# Designing a nanobody against CheW

The target is the chemotaxis protein CheW from Thermotogota.

Target sequence: MKMELKVVTFKLGNQVFGVDIMKVESIVEVEKIVPVPETAEYIEGVMNLRGKIIPVVNLRKKFKMPDMEDKKRAKIIVSMVKNTLIGFLVDDVSEVLTLTESDIEQPPQNLAGKGKNYILGLAKVRDDIVIILNIEEVLTSEELVEISNINV

Starting nanobody, numbered sequentially rather than by an antibody scheme: QVQLVESGGGLVQAGGSLRLSCAASGRTSSIKAMGWFRQAPGKEREFVAAIIWKFDYAYYADSVKGRFTISRDNAKNTVYLQMNSLKPEDTAVYYCAASLDDDGVREPEKYDYWGQGTQVTVSS

In silico complex, binder last:
């Protein structure tokens, strides 16, 4: 019996990432995002998702990458993180892939050992390296509390 | 067993529009993705568009992005392909397909059920 991981892949700049499809509630187009004053820089704002207001995390900013110049192709990956519905703004969503555990290598120690426990591994897919994320760990407990106060 | 029935094909002038429908019946609760493929005479069947049930997300071939839209009616287990700005090179038999897996939706080999096809002819 093979241990398989099915991921949704997405891009931030030239980097390709994967997230467990079971952690994805939906993928939506970017609509109006309302900025919220005095929130962390990585908080893009809030949006209306089918009548529910959810916070939107800008993953480029969370990972300290330069922000997108044009959000026309951007998508929001919606995930339930510790009972909080959170949107993650990404450059584009590419495909669903099935990986085995043997396809996934442990990350270099300098990535995993510096409080970046959200990187599960690296997979080589065709000519790309896909960084496999545990989306539930991208935000710290303190960050989640802060974001939950926006969801009122 | 799942049965797929396409409709809406026909003859249209270049620049025109058509809307294809694909109704699924039978044991539809296990469907995880549905898609459209097309095959022109003498060519391989090629991917057009697909939609994944779980998060209602659509994928398109580059040749149709911006012109074609796949959508679904969840209540009727029906998918639609709205084809706008049609070109003669869009002429083909269009096939609806359903998959019990949401992996590899661009690959025809991943689809478990297929319709009989509907002809779309775009005159210049």
């Amino acid at each position: 019996m093979k241990m398989e991981l099915k991921v949704v892949t997405f891009k931030l700049g030239n980097q390709v990432f994967g997230v467990d499809i079971m952690k994805v509630e939906s993928i939506v187009e970017v609509e109006k995002i309302v900025p919220v004053p005095e929130t962390a820089e990585y908080i893009e704002g809030v949006m209306n998702l089918r009548g529910k207001i959810i916070p939107v995390v800008n993953l480029r900013k969370k990972f300290k990458m330069p922000d997108m110049e044009d959000k026309k192709r951007a998508k929001i990956i919606v995930s339930m993180v510790k009972n909080t519905l959170i949107g993650f703004l990404v450059d584009d969503v590419s495909e669903v892939l099935t990986l085995t555990e043997s396809d996934i290598e442990q990350p270099p120690q300098n990535l995993a050992g510096k409080g970046k426990n959200y990187i599960l591994g690296l997979a080589k897919v065709r000519d790309d390296i896909v960084i496999i994320l545990n989306i539930e760990e991208v935000l710290t407990s303190e960050e989640l509390v802060e974001i939950s106060n926006i969801n009122v | 067993q799942v049965q797929l029935v396409e409709s809406g094909g026909g003859l249209v002038q270049a620049g025109g529009s058509l809307r294809l429908s694909c109704a699924a019946s039978g044991r539809t609760s296990s469907i995880k993705a549905m898609g459209w493929f097309r095959q022109a005479p003498g060519k391989e069947r090629e991917f057009v568009a697909a939609i994944i049930w779980k998060f209602d997300y659509a994928y398109y071939a580059d040749s149709v992005k911006g012109r074609f839209t796949i959508s679904r009616d969840n209540a009727k287990n029906t998918v639609y392909l709205q084809m706008n700005s049609l070109k003669p090179e869009d002429t083909a038999v269009y096939y609806c397909a359903a998959s019990l897996d949401d992996d590899g939706v661009r690959e025809p080999e991943k689809y478990d059920y297929w319709g009989q096809g509907t002809q779309v002819t775009v005159s210049s």

All structures and binding effects here are computed, not measured, and may be mistaken.

## Trial 1: F55I and G104L

In the binder's CDR2, F55 rests against target V8, I21, V24, S26 and I27, while G104 in CDR3 only grazes target V96. What happens when both become branched aliphatic residues?

Prediction: The modelled interaction gets much stronger, and this design becomes the baseline. I55 keeps those contacts except S26 and forms a backbone-to-backbone hydrogen bond with I27. L104 forms the same kind of bond with V96. Binder I52, K54 and Y59 also gain contacts with target V96, M22 and S94, respectively. The new side chains may let both loops settle against the target's strands, though neither mutation can be credited alone.

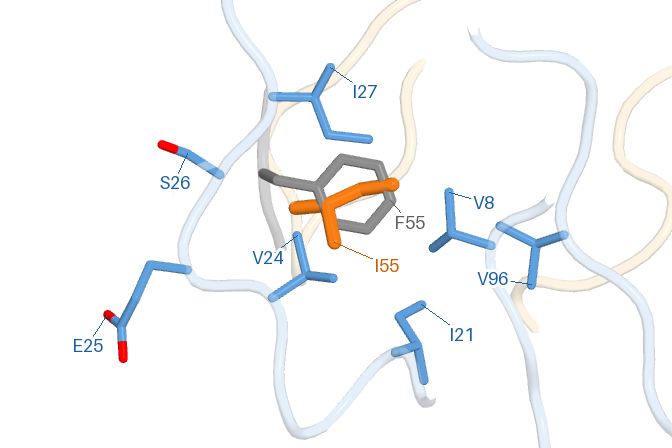
F55I, with the old side chain gray, the new one orange, and target residues including V8, I21, V24 and I27 blue. Each close-up shows one of several predicted models, with close polar atoms joined by dashes; the description keeps to bonds found in a majority of the models.

## Trial 2: K54M and Y59H

Binder K54 lies against target I21 and M22 and hydrogen-bonds to the V24 backbone. Further along CDR2, Y59 touches target S94 and E95. Can methionine and histidine take their places?

Prediction: The variant is predicted to bind far worse, with no reliable placement on CheW. Methionine lacks lysine's hydrogen-bonding amino group, which may matter, but Y59H could also contribute.

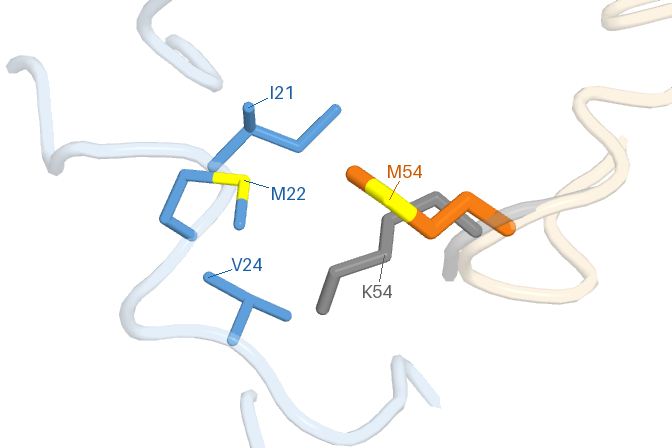
K54M beside target I21, M22 and V24.

## Trial 3: Y59K

Suppose only binder Y59 changes, giving up the ring that meets target S94 and E95. How does lysine fare beside that glutamate?

Prediction: Predicted binding is reduced, so the baseline stays. K59 hydrogen-bonds to the target's S94 backbone, and binder Y57 to the V93 backbone, but no salt bridge with E95 appears. Perhaps these bonds do not repay the cost of confining a flexible, charged side chain.

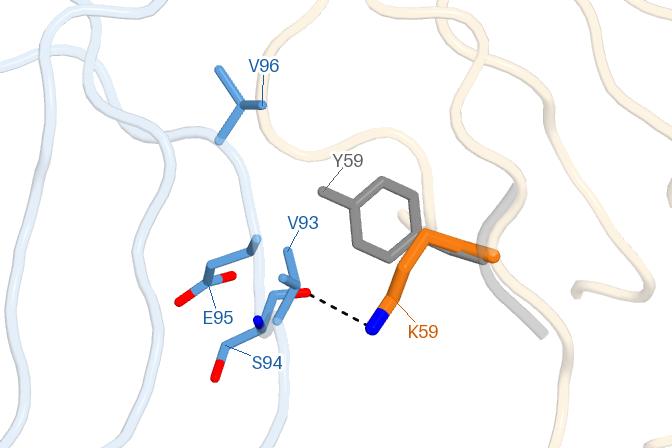
Y59K with target V93, S94, E95 and V96.

## Trial 4: I55T and L104N

Binder I55 sits among target V8, I21, V24 and I27, and its backbone pairs with I27 as that of L104 does with V96. What follows if both side chains turn polar?

Prediction: The pair is predicted to be severely damaging, and no dependable complex emerges. The backbone groups are still available, so a plausible cause is threonine's hydroxyl entering a hydrophobic patch. The part played by N104 is unresolved.

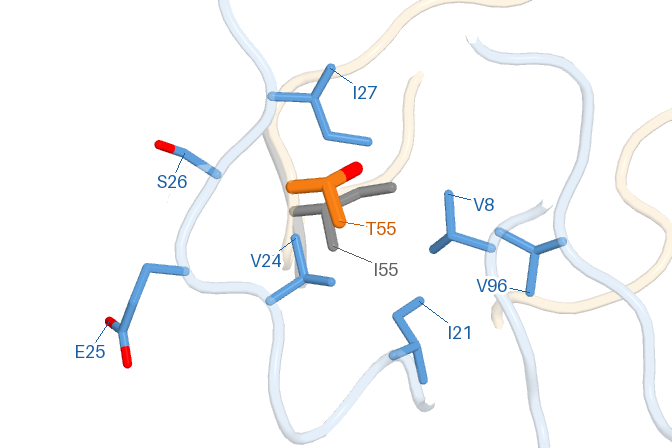
I55T among target V8, I21, V24 and I27.

## Trial 5: Y57H and Y59R

In CDR2, Y57 leans on target I27, K75 and V93, and Y59 on S94 and E95. How do histidine and arginine compare with these tyrosines?

Prediction: This is expected to be a much weaker binder than the baseline. H57 retains I27 and V93 but leaves K75. R59 touches S94 and bonds to its backbone, without engaging E95. Binder L104 also loses its backbone bond to target V96, suggesting that a disturbance in CDR2 can spread to CDR3.

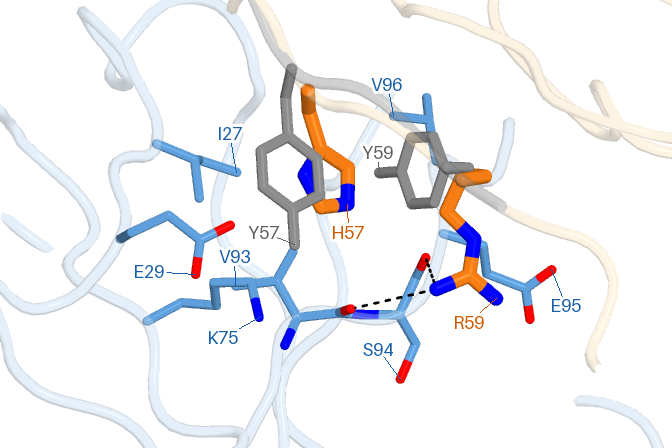
Y57H and Y59R near target I27, K75, V93, S94 and E95.

## Trial 6: I55V and L104V

Valine keeps both binder positions hydrophobic while removing a carbon from each. Does size matter where I55 meets target V8, I21, V24 and I27, and where L104 bonds to the V96 backbone?

Prediction: The modelled interaction gets weaker, and neither valine is kept. V55 holds the backbone bond to I27 but no longer reaches V8. V104 loses its bond and merely brushes V96, although binder Y59 now bonds to that residue's backbone. Either shorter reach at 55 or branching next to the backbone at 104 could be responsible.

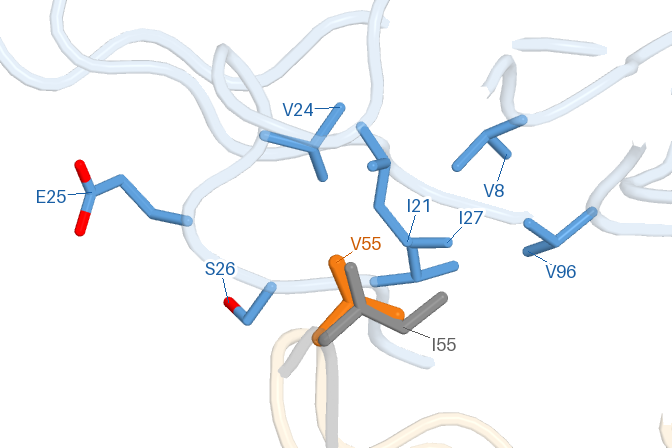
I55V with target V8, I21, V24 and I27.

## Trial 7: I55N

Asparagine is roughly the size of isoleucine but carries an amide. What does it do on its own at binder position 55, which faces target V8, I21, V24 and I27?

Prediction: Predicted binding is sharply reduced, leaving the bound arrangement uncertain. This time position 55 alone is responsible. The likely reason is that an amide must shed water to enter this patch, whose nonpolar side chains offer no hydrogen bonds in return.

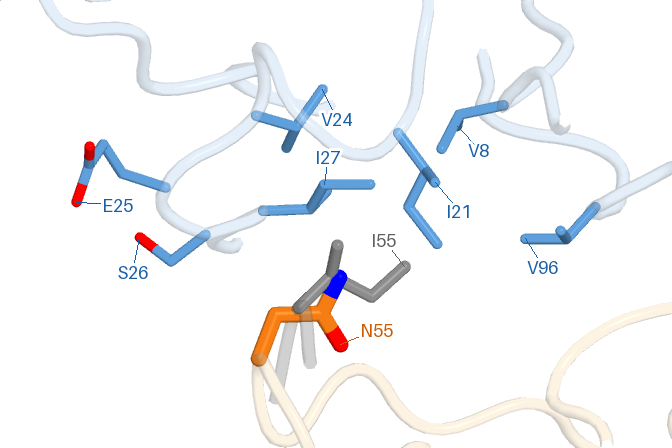
I55N laid onto the baseline's pose, near target V8, I21, V24 and I27.

## Trial 8: I52M and D56M

Binder I52 contacts target V96, while D56, also in CDR2, makes only glancing contact with target I27. What comes of placing a long, flexible methionine at each?

Prediction: A far weaker binder is expected, and its position on the target cannot be trusted. Isoleucine's branched shape may suit V96, or aspartate may support the loop's conformation, but this trial cannot separate the two.

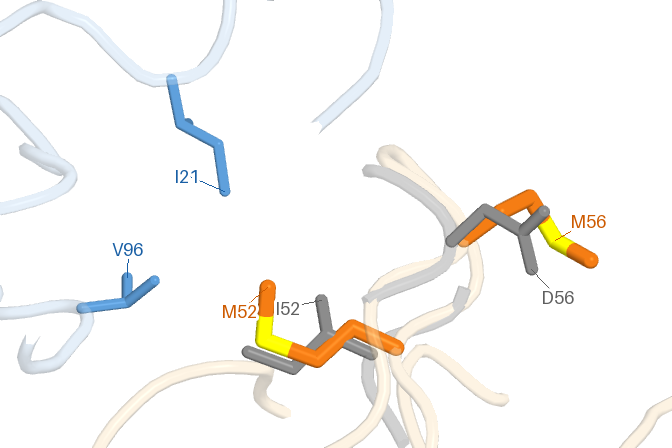
I52M and D56M with target I21 and V96.

## Trial 9: Y57F and Y59N

Binder Y57, against target I27, K75 and V93, loses its hydroxyl. Y59, against S94 and E95, trades its ring for a short amide. Which way does the balance go?

Prediction: Predicted binding is essentially unchanged, and the baseline keeps its tyrosines. F57 touches I27, V93 and S94, while N59 hardly reaches S94. The K75 contact and the ring at 59 seem dispensable in this combination, so the result for Y59K may reflect lysine's arrival more than tyrosine's loss.

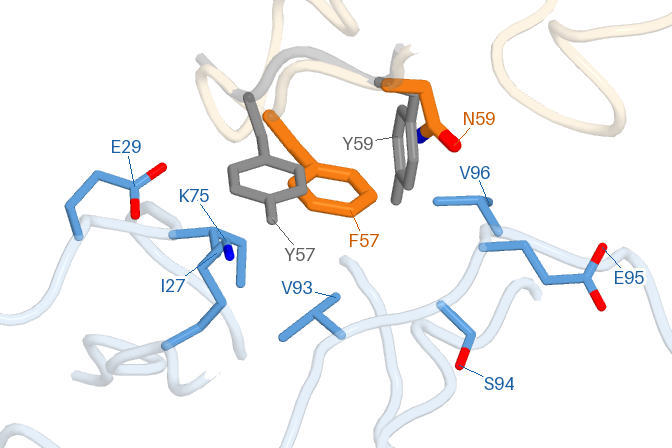
Y57F and Y59N alongside target I27, K75, V93, S94 and E95.

## Trial 10: K32S

In the binder's CDR1, K32 sits close to target K6, another positive charge. What is the effect of a small, neutral serine?

Prediction: The variant is predicted to bind worse, so K32 stays. S32 has no lasting contact with the target. Removing repulsion would ordinarily help, and the contacts do not explain this result.

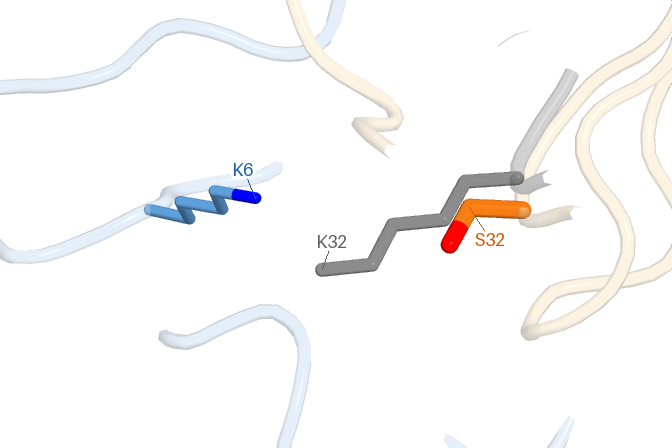
K32S near target K6.

## Trial 11: Y57A and D103S

Binder Y57 covers target I27, K75 and V93. In CDR3, D103 lies along target V96 and L97 and hydrogen-bonds to T98. What if both side chains shrink?

Prediction: Together, the mutations are predicted to be damaging and are not carried forward. A57 reaches only I27, and S103 keeps V96 and L97 but loses the T98 bond. Either loss could account for the decline.

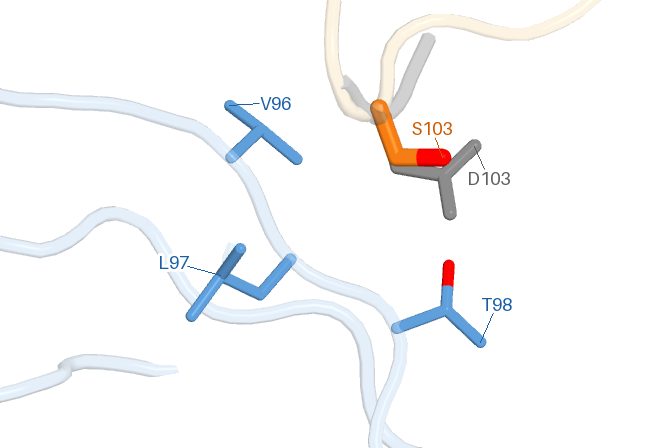
D103S beside target V96, L97 and T98.

## Trial 12: A58S and D102Y

Binder A58 in CDR2 has no persistent target contact, whereas D102 in CDR3 forms a salt bridge with target K6. How does the design respond to serine at 58 and an uncharged ring at 102?

Prediction: Predicted binding is improved, and both mutations enter the baseline. Y102 lies against target K6 and I21, S58 still has no regular partner, and binder K32 is no longer close to K6. The ring's packing plausibly outweighs the lost salt bridge, especially as binder D101 still pairs with K6. An indirect contribution from S58 remains possible.

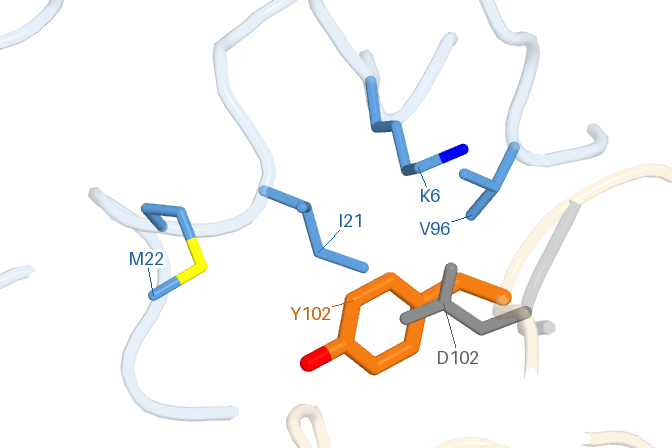
D102Y with target K6, I21, M22 and V96.

## Trial 13: W53L

Binder W53 sits between interface residues in CDR2, yet makes no consistent contact with CheW. Does a smaller leucine make any difference?

Prediction: The mutation is predicted to be advantageous and joins the baseline. L53 makes no consistent target contact either, so the contacts offer no explanation. An effect on loop shape is one possibility.

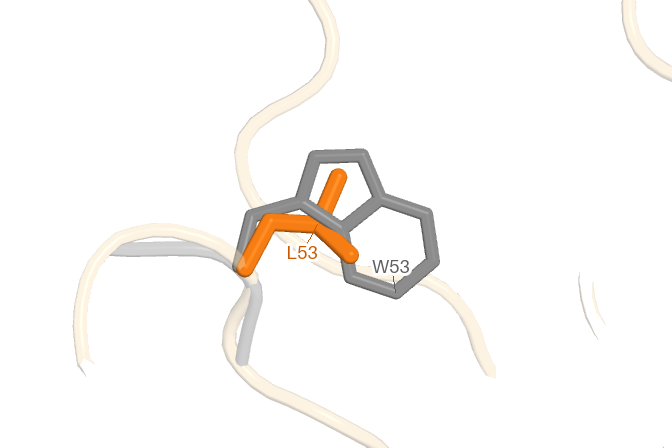
W53L, with no target residue close enough to be drawn.

## Trial 14: D101T and D103H

In CDR3, D101 forms a salt bridge with target K6, while D103 touches V96 and L97 and bonds to T98. What happens when threonine and histidine replace these acids?

Prediction: The modelled interaction gets far weaker, with no well-defined binding arrangement, and both aspartates stay. Threonine cannot form the salt bridge, and histidine may fit poorly beside T98, but their separate effects are unknown.

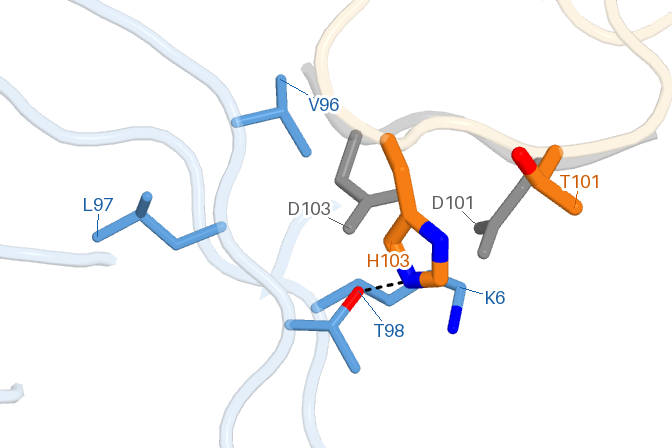
D101T and D103H with target K6, V96, L97 and T98.

## Trial 15: D56E and Y57T

Binder D56 skims target I27, and its neighbor Y57 contacts I27, K75 and V93. How does CDR2 respond to a longer acid followed by a small, branched residue?

Prediction: This design is predicted to bind much worse, and the baseline stands. E56 has no stable target contact, and T57 scarcely meets I27. Binder Y102 gains contact with target V96, but K54 loses a hydrogen bond to the target's I21 backbone and L104 loses its bond to V96. Removing the ring may unseat both loops, although E56 could share the blame.

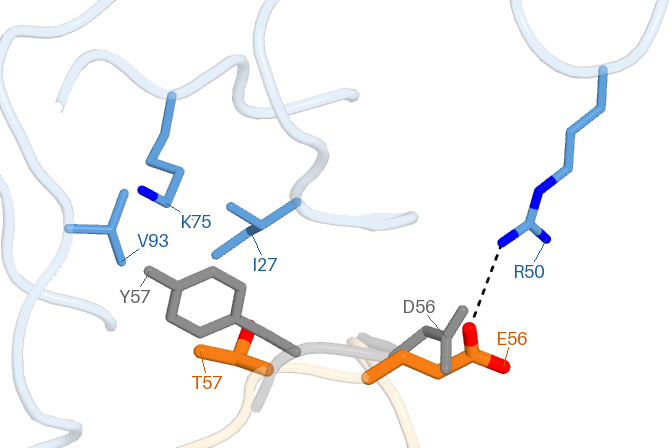
D56E and Y57T near target I27, R50, K75 and V93.

## What does CheW want from a binder?

The best design carries W53L, F55I, A58S, D102Y and G104L, and is predicted to bind far better than the starting nanobody, in a confidently modelled complex.

Final sequence: QVQLVESGGGLVQAGGSLRLSCAASGRTSSIKAMGWFRQAPGKEREFVAAIILKIDYSYYADSVKGRFTISRDNAKNTVYLQMNSLKPEDTAVYYCAASLDYDLVREPEKYDYWGQGTQVTVSS

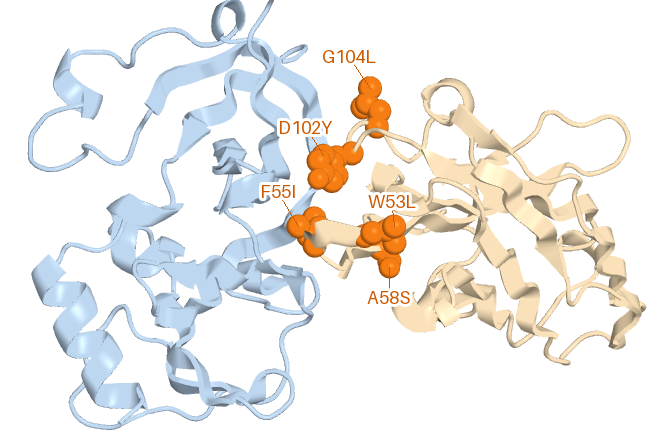
The final complex, with CheW pale blue, the binder pale orange, and side chains that differ from the start as orange spheres.

The predictions favor a binder whose backbone pairs with the target's strands, position 55 with I27 and position 104 with V96. Isoleucine at 55, facing the hydrophobic patch of I21, V24 and I27, with leucine at 104 is the best combination tried.

Elsewhere in CDR2, they favor tyrosine or phenylalanine at 57 over target I27 and V93, I52 against V96, K54 bonding to the target backbone, and leucine over tryptophan at 53. In CDR3, they favor D101 and Y102 meeting target K6 through charge and packing, and D103 bonding to T98. Most of these preferences rest on paired mutations and remain tentative.

The predictions argue against a polar residue at binder position 55, a small one at 57, lysine at 59, serine at 32, and removing the acids at 101 and 103 together.